Reading a minibinder's interface with a RelE/ParE family toxin

The target is a RelE/ParE family toxin from a type II toxin-antitoxin system in Bacteroidota. The site is a patch of beta strands bordered by loops, and the binder is a helical miniprotein of 74 residues.

Target sequence: MAKRKIVWTNSAKLELKEILIYWTNKTKSKTYSKKLSTSFSEAVNLLSQHPKIGRTTTTDENTRISIVRNYLIFYEATETQLIILSIWDARRDENDTDFDYT

Starting binder: SEEKKRKRKVASTFLAYLLEKAQEVIAAGGEDMKEELRKIKRQVEQVGREAEDVMDPEMEELEREALRIIDAVQ

The predicted pose of the binder on its target:
């Protein structure tokens, strides 16, 4: 199936980089961060083919949200592009003691 | 600017999502309702802090309504 060109905004690139660095440092290994990077890549590729998988809200009919593990991906799609706008940690808080790595 | 427009779009969408999620959690009820709402409240507050520079009246109303319904069941 034909895929839209995947375009990452500068902010989305930085947010992904920060997420991957966080996990590499926290786990003292690249194993989980690499798994997570693969999960993001697979999810974004799926969205490039089927952009309507993510949900919309009433405030902006063009911005959609999809979930990858504990992260929200904010994106929009045109006929030719899938634009990744931002990535947000759905479970982030200052007390990370109960975080589930799986 | 284009960056601020994008930030506003994402934050507005996220606040609307959080309000809808809080409504769903309240409607479902159950043992975990208060804990789930507490997590949603933290996210609403975090978005409010991070997006302060792009908040508009409609986003402020979304934020206020989300906090209101969560606080009503605490």
């Amino acid at each position: 199936m034909a895929k839209r060109k995947i375009v990452w905004t500068n902010s989305a690139k930085l947010e992904l980089k920060e997420i991957l660095i966080y996990w590499t440092n926290k786990t003292k290994s690249k194993t989980y961060s690499k798994k997570l990077s693969t999960s993001f890549s697979e999810a974004v590729n799926l969205l490039s083919q089927h952009p309507k998988i993510g949900r919309t809200t009433t405030t902006d009919e063009n911005t959609r949200i999809s979930i990858v593990r504990n992260y929200l991906i904010f994106y929009e799609a045109t006929e030719t592009q899938l634009i990744i706008l931002s990535i947000w940690d759905a479970r982030r808080d200052e007390n990370d003691t109960d975080f589930d790595y799986t | 600017s284009e960056e601020k427009k994008r930030k506003r779009k994402v934050a507005s969408t996220f606040l609307a999502y959080l309000l809808e999620k809080a409504q769903e959690v309240i409607a479902a009820g159950g043992e975990d309702m208060k804990e789930e709402l507490r997590k949603i409240k933290r996210q609403v507050e975090q978005v409010g802090r991070e997006a302060e520079d792009v908040m508009d009246p409609e986003m402020e109303e979304l934020e206020r309504e989300a906090l209101r319904i969560i606080d009503a069941v605490q």

All structures and outcomes here are computed predictions, not laboratory measurements. Each trial edits the working design, the best binder so far. Edited residues always belong to the binder, and edits carry forward only where stated.

Thr13, on the first helix, rests against target Thr63, Ile65 and Phe74, and Gln46, on the second, against target Trp88. With Thr13 to Leu and Gln46 to Trp, would binding get stronger? No, it is predicted to weaken sharply. No reliable bound structure emerges. Leucine may be too large for position 13, though the tryptophan could also be responsible.

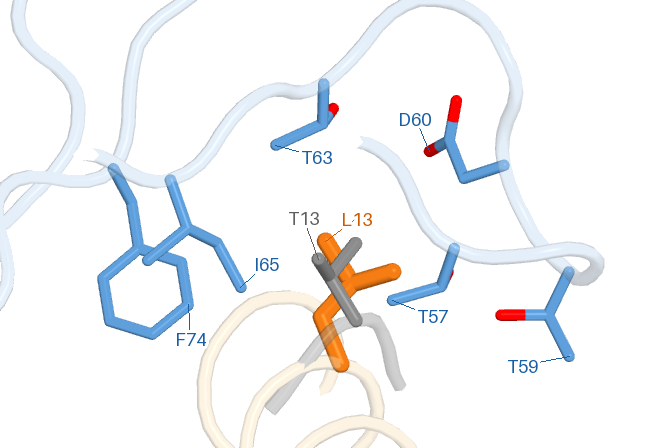
Thr13 to Leu near target Thr63, Ile65 and Phe74, with the old side chain gray, the new one orange and target residues blue. Each close-up shows one of several predicted models, with close polar atoms joined by dashes; the discussion ignores those that don't recur across predictions.

Glu3 grazes target Ser11, while Ala16 lies against target Thr57 and Thr59. Do Glu3 to Ala and Ala16 to Leu raise binding? They don't; they lower it in the prediction. The binder's placement becomes uncertain, perhaps because the target's threonine loop leaves little room beside position 16.

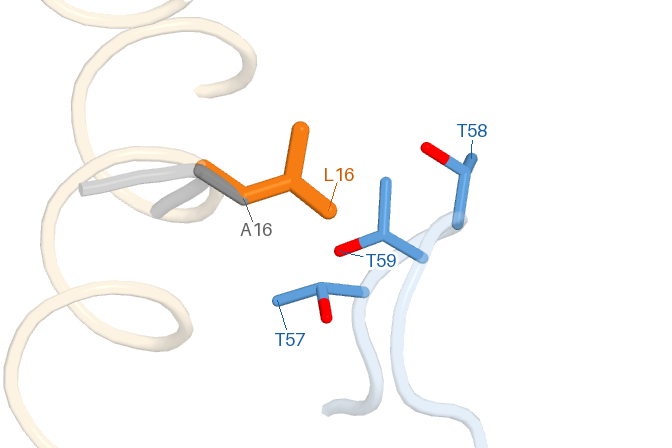
Ala16 to Leu beside target Thr57, Thr58 and Thr59.

After Thr13 to Arg and Ala16 to Leu, which replace residues facing target Ile65 and Thr57 respectively, how well does the binder bind? Much less well, the prediction says, and it finds no dependable position. Both edits add bulk along one helix face, which may hold it away from the target.

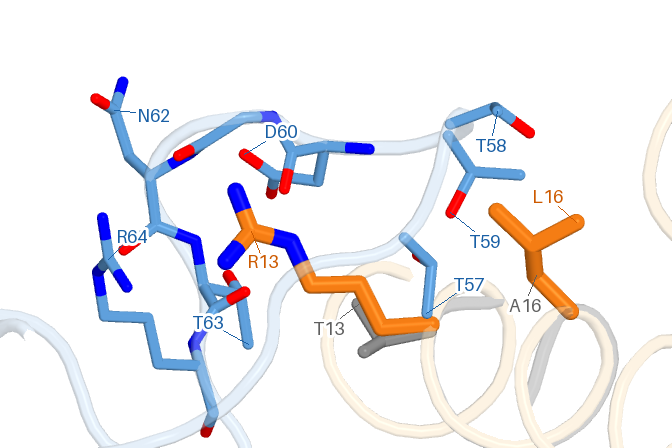
Thr13 to Arg and Ala16 to Leu, laid onto the earlier design's pose, along target Thr57 through Arg64.

Val10 sits on target Phe74, Leu85 and Ser86, and Gln43 hydrogen-bonds to the backbone of target Ala90. Can a variant with Val10 to Asn and Gln43 to Arg out-bind the working design? No, it is predicted to fall far short, with no trustworthy pose. Burying a polar amide against hydrophobic residues could be costly, as could disturbing the backbone bond.

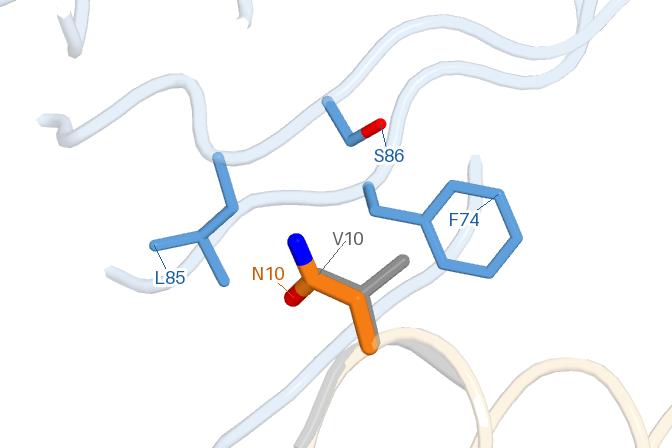
Val10 to Asn, laid onto the earlier design's pose, near target Phe74, Leu85 and Ser86.

Phe14 nestles among target Leu72, Phe74 and Trp88, while Glu3 only brushes target Ser11. If the binder carried Glu3 to Gln and Phe14 to Ile, would binding strengthen? No, it is expected to weaken instead. The bound arrangement is unclear, but isoleucine may cover this patch less well than a flat ring.

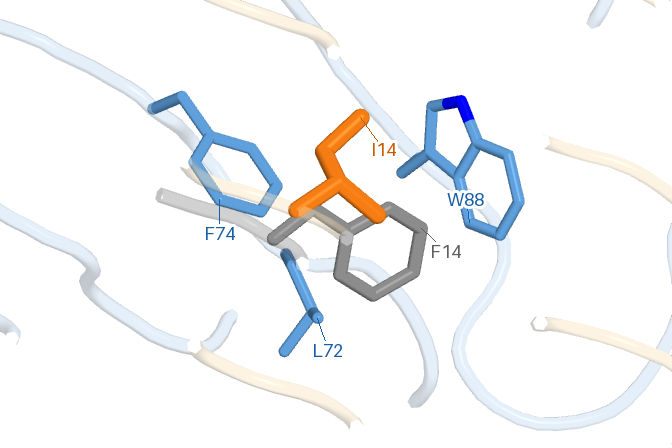
Phe14 to Ile near target Leu72, Phe74 and Trp88.

Arg42 forms a salt bridge with target Asp93, and Val10 covers target Phe74. Do Val10 to Leu and Arg42 to His raise binding? They don't; computed binding drops steeply, and the complex is unresolved. Leucine is still hydrophobic, so size or shape may matter at position 10, but removing the arginine is another possible cause.

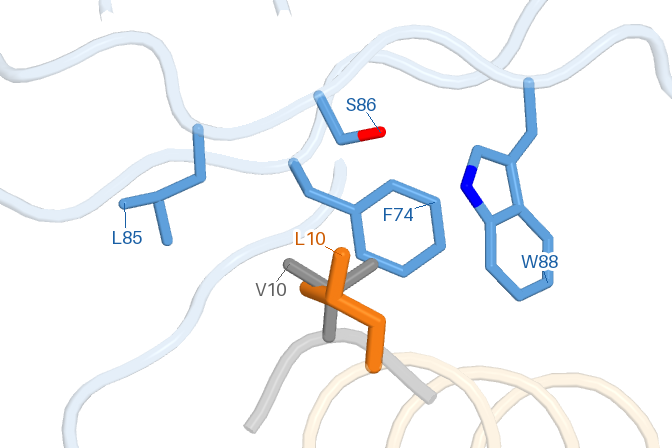
Val10 to Leu near target Phe74, Leu85, Ser86 and Trp88.

Lys9 touches target Thr63 and pairs with target Glu76. After Lys9 to Arg, with Glu3 to Trp beside target Ser11 and Val10 to Glu over target Phe74, how well does the binder bind? Far less well in the prediction, which cannot place it reliably. A buried charge at position 10 is a plausible cause, though the edits cannot be separated.

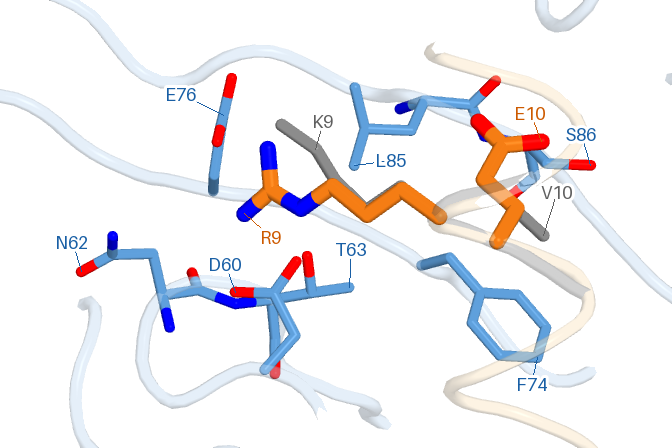
Val10 to Glu and Lys9 to Arg, laid onto the earlier design's pose, near target Asp60, Phe74, Glu76 and Leu85.

Can a variant with Lys9 to Trp and Val10 to His, replacing the partners of target Glu76 and Phe74, out-bind the working design? No, its predicted binding falls far short, and no convincing complex forms. Tryptophan cannot make a salt bridge, and histidine may be too large and polar for valine's place.

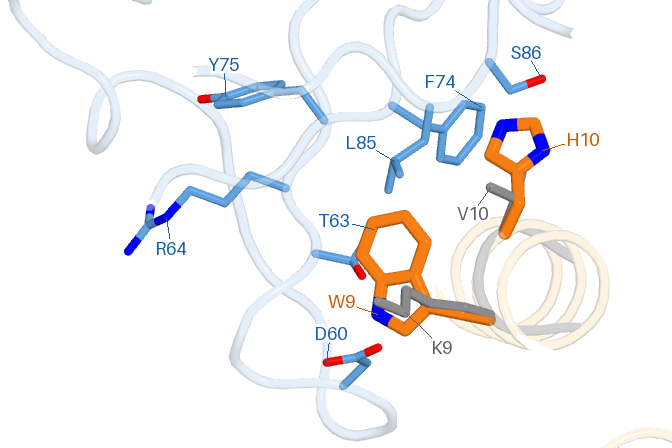
Val10 to His and Lys9 to Trp, laid onto the earlier design's pose, near target Thr63, Phe74 and Leu85.

Tyr17 lies across target Arg55, Ile65 and Leu72, while Val10 and Thr13 share target Phe74. With Val10 to Gln, Thr13 to Leu and Tyr17 to Ile, would binding get stronger? No, it is predicted to weaken greatly, leaving the pose in doubt. Reshaping three successive helical turns probably spoils the fit against the strands.

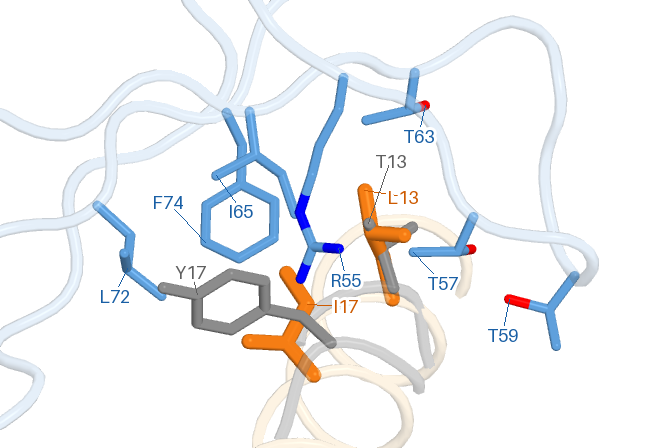
Thr13 to Leu and Tyr17 to Ile near target Arg55, Ile65, Leu72 and Phe74.

Arg6 leans on target Thr9 and Leu85, and Phe14 on target Leu72, Phe74 and Trp88. Do Arg6 to Phe and Phe14 to Leu raise binding? They don't; predicted binding is about flat, so the working design stays. Phe6 keeps the same neighbors, while Leu14 holds target Phe74 and Trp88 but loses Leu72. Both edits may be tolerated, or their effects may cancel.

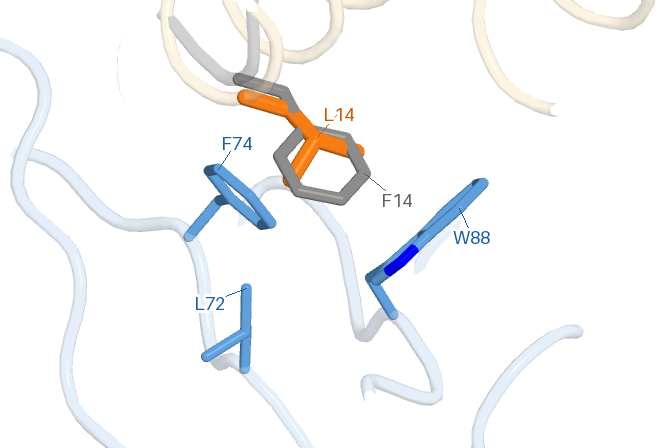
Phe14 to Leu near target Leu72, Phe74 and Trp88.

Thr13 meets target Thr63, Ile65 and Phe74, and Glu50, on the second helix, rests on target Trp88. After Thr13 to Val and Glu50 to Ala, how well does the binder bind? Better than before, by prediction, and both edits join the working design. Val13 keeps threonine's partners, while Ala50 only skims the tryptophan. Valine swaps a hydroxyl for a methyl at nearly the same size, which probably suits this hydrophobic spot. Removing the charge at position 50 may also help.

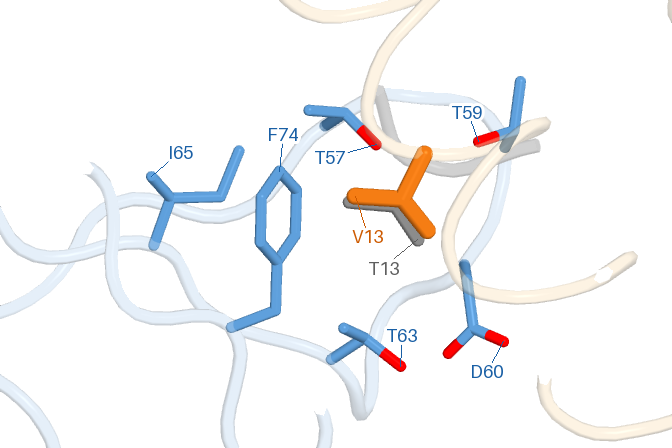
Thr13 to Val near target Thr63, Ile65 and Phe74.

Lys9 now meets target Asp60 and Glu76, and Phe14 keeps its hydrophobic patch. Glu20 forms a salt bridge with target Arg55, touches Thr57 and hydrogen-bonds to the Thr58 backbone. Can a variant with Lys9 to Ser, Phe14 to Ile and Glu20 to Met out-bind the working design? No, it falls far short in the prediction and has no settled placement. Giving up charge pairs and an aromatic ring together probably removes too much support.

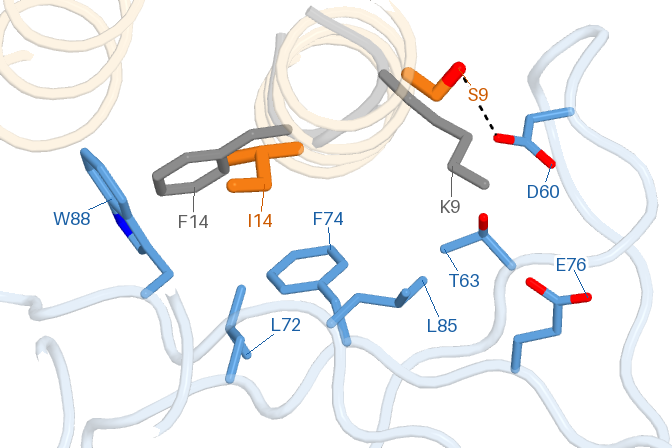
Phe14 to Ile and Lys9 to Ser near target Asp60, Phe74, Glu76 and Trp88.

Arg6 still touches target Thr9 and Leu85, while Lys21 has no lasting partner. If the binder carried Arg6 to Ile and Lys21 to Thr, would binding strengthen? Yes, it is predicted to, and both edits are kept. Ile6 has arginine's neighbors, and Thr21 grazes target Arg92. A hydrophobic residue may suit target Leu85 better, and removing lysine may ease repulsion near Arg92.

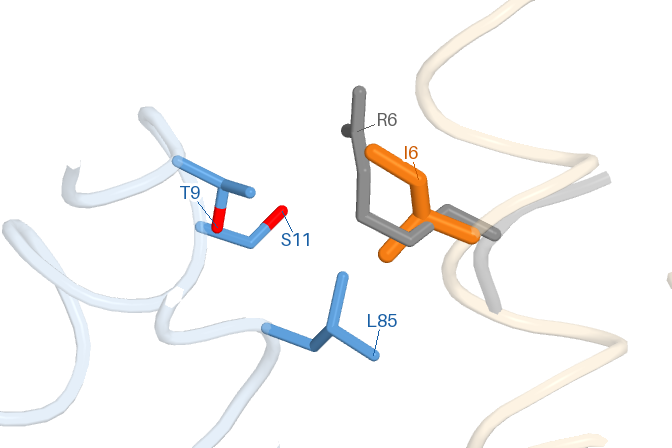
Arg6 to Ile near target Thr9, Ser11 and Leu85.

Glu20 pairs with target Arg55, and Gln43 now hydrogen-bonds to the backbone of target Asp89 and Arg91. Do Glu20 to Arg and Gln43 to Arg raise binding? They don't; they lower computed binding greatly. Arg20 puts a positive charge beside target Arg55, and Arg43 keeps only the Asp89 bond. Binder Tyr17, Arg42 and Ala50 lose their packing against target Arg55, Glu94 and Trp88, respectively. Repulsion likely contributes, though the edit at 43 may too.

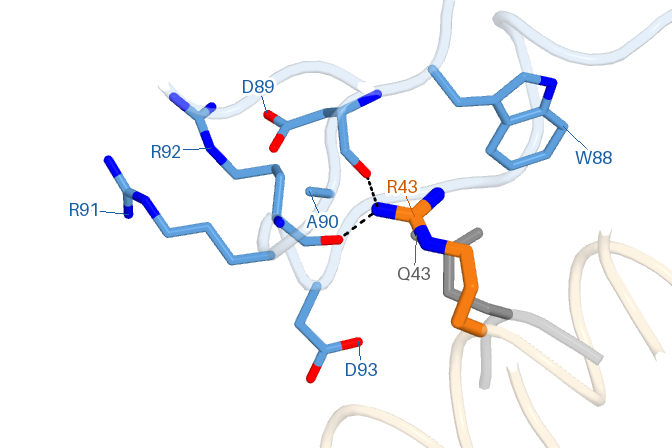
Gln43 to Arg beside target Trp88 through Asp93.

Val10 and Val13 flank target Phe74, and Glu20 holds target Arg55. After Val10 to Met, Val13 to Met and Glu20 to Gln, how well does the binder bind? It is expected to bind far less well, and its position is undetermined. The longer methionines may crowd the strands, and neutral glutamine cannot keep the salt bridge.

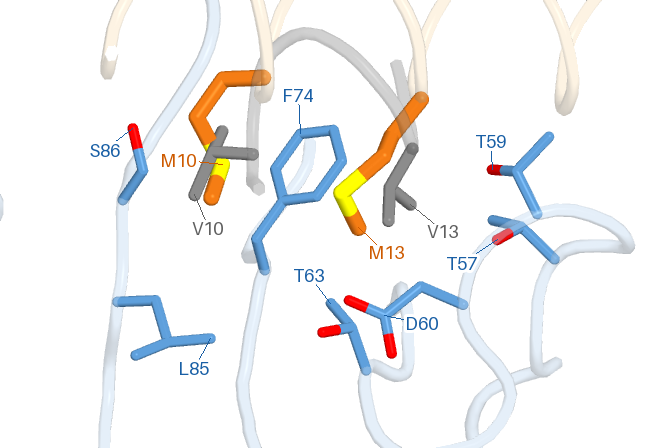
Val13 to Met and Val10 to Met near target Thr63, Phe74, Leu85 and Ser86.

Tyr17 covers target Arg55, Ile65 and Leu72, and Lys39, on the second helix, touches target Arg92. Can a variant with Tyr17 to Lys and Lys39 to Trp out-bind the working design? No, modelled binding is much weaker. Lys17 meets target Thr57 and Ile65 but brings its charge close to Arg55. Binder Glu20 loses its salt bridge, and both it and Ala16 leave target Thr57. Trp39 touches target Ala90 and Arg92 and bonds to the Ala90 backbone, while binder Gln46 gains target Trp88. The disruption around Arg55 seems to outweigh these additions.

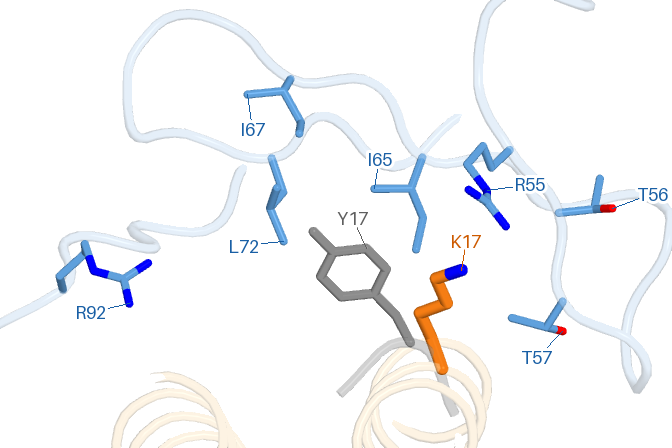
Tyr17 to Lys near target Arg55, Thr57, Ile65 and Leu72.

Lys9 pairs with target Glu76, Ala11 has no consistent contact, and Phe14 lies on target Leu72, Phe74 and Trp88. With Lys9 to Arg, Ala11 to Leu and Phe14 to Tyr, would binding get stronger? Yes, predicted binding rises, and all three edits carry forward. Arg9 bridges target Asp60 and Glu76 and hydrogen-bonds to Thr63. Leu11 reaches target Trp88, and Tyr14 keeps the ring's partners. Binder Ile6 and Val10 ease off target Leu85, and binder Arg42 off target Glu94, but the added contacts plausibly more than compensate.

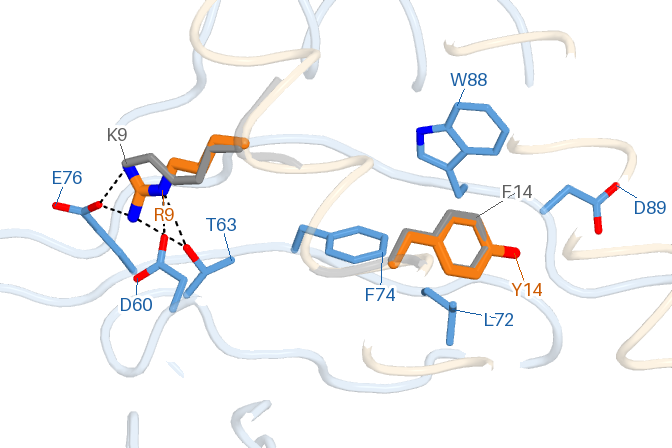
Phe14 to Tyr and Lys9 to Arg near target Asp60, Thr63, Phe74, Glu76 and Trp88.

Ala50 now sits against target Trp88, and Glu3 still brushes target Ser11. Do Glu3 to Gln and Ala50 to Leu raise binding? They don't; predicted binding falls sharply. Both new residues keep those contacts, while binder Tyr17 loses target Leu72. Leucine's bulk might shift the binder, but the contacts do not explain so large a drop.

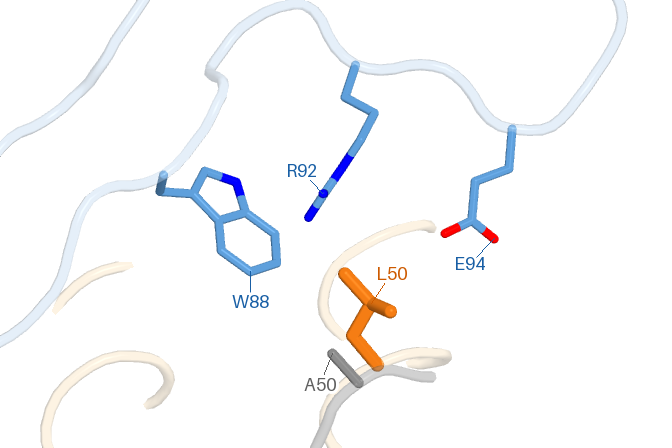
Ala50 to Leu near target Trp88, Arg92 and Glu94.

Ile6 lightly touches target Thr9 and Leu85, while Tyr14 and Tyr17 span the target from Trp88 to Arg55. After Ile6 to Asn, Tyr14 to Val and Tyr17 to Phe, how well does the binder bind? Much less well in the prediction, with no credible bound structure. Valine may leave a gap at position 14, though the other edits could share the blame.

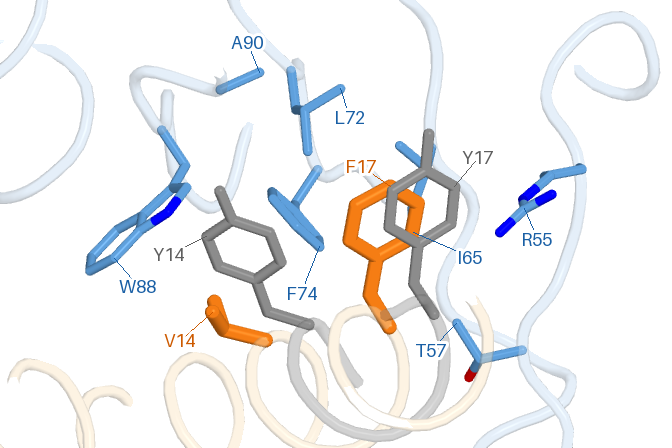
Tyr17 to Phe and Tyr14 to Val near target Arg55, Ile65, Leu72, Phe74 and Trp88.

The best design overall carries Arg6 to Ile, Lys9 to Arg, Ala11 to Leu, Thr13 to Val, Phe14 to Tyr, Lys21 to Thr and Glu50 to Ala. It is predicted to bind far better than the start, with a confidently modelled interface.

Final binder: SEEKKIKRRVLSVYLAYLLETAQEVIAAGGEDMKEELRKIKRQVEQVGRAAEDVMDPEMEELEREALRIIDAVQ

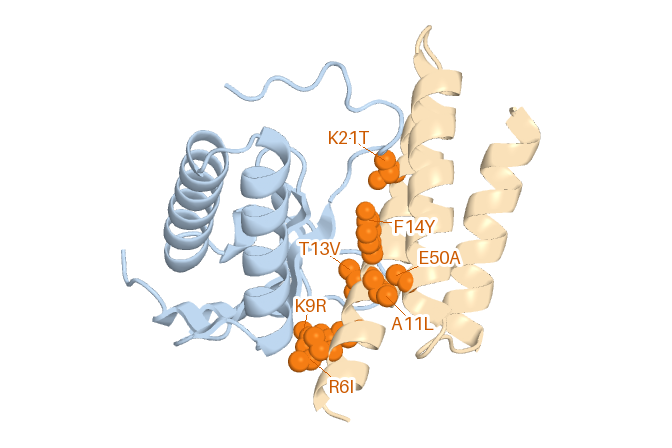
The final complex, with the target pale blue, the binder pale orange and side chains that differ from the start as orange spheres.

The predictions favor a binder whose first helix lays a close-fitting hydrophobic face on the target's strands: valines at 10 and 13 against target Phe74, and tyrosines at 14 and 17 around target Leu72. Complementary charges frame that face, with binder Arg9 meeting target Asp60 and Glu76, and binder Glu20 and Glu24 meeting target Arg55. Binder Leu11 and Ala50 flank target Trp88, and binder Gln43 bonds to the backbone of the adjoining loop.

Because the edits came in groups, single-position rules remain inferences. Still, the predictions argue against larger side chains at 10, 13, 16 and 50, polar ones at 10, valine or isoleucine at 14, and positive charges at 17 or 20 beside the target's Arg55.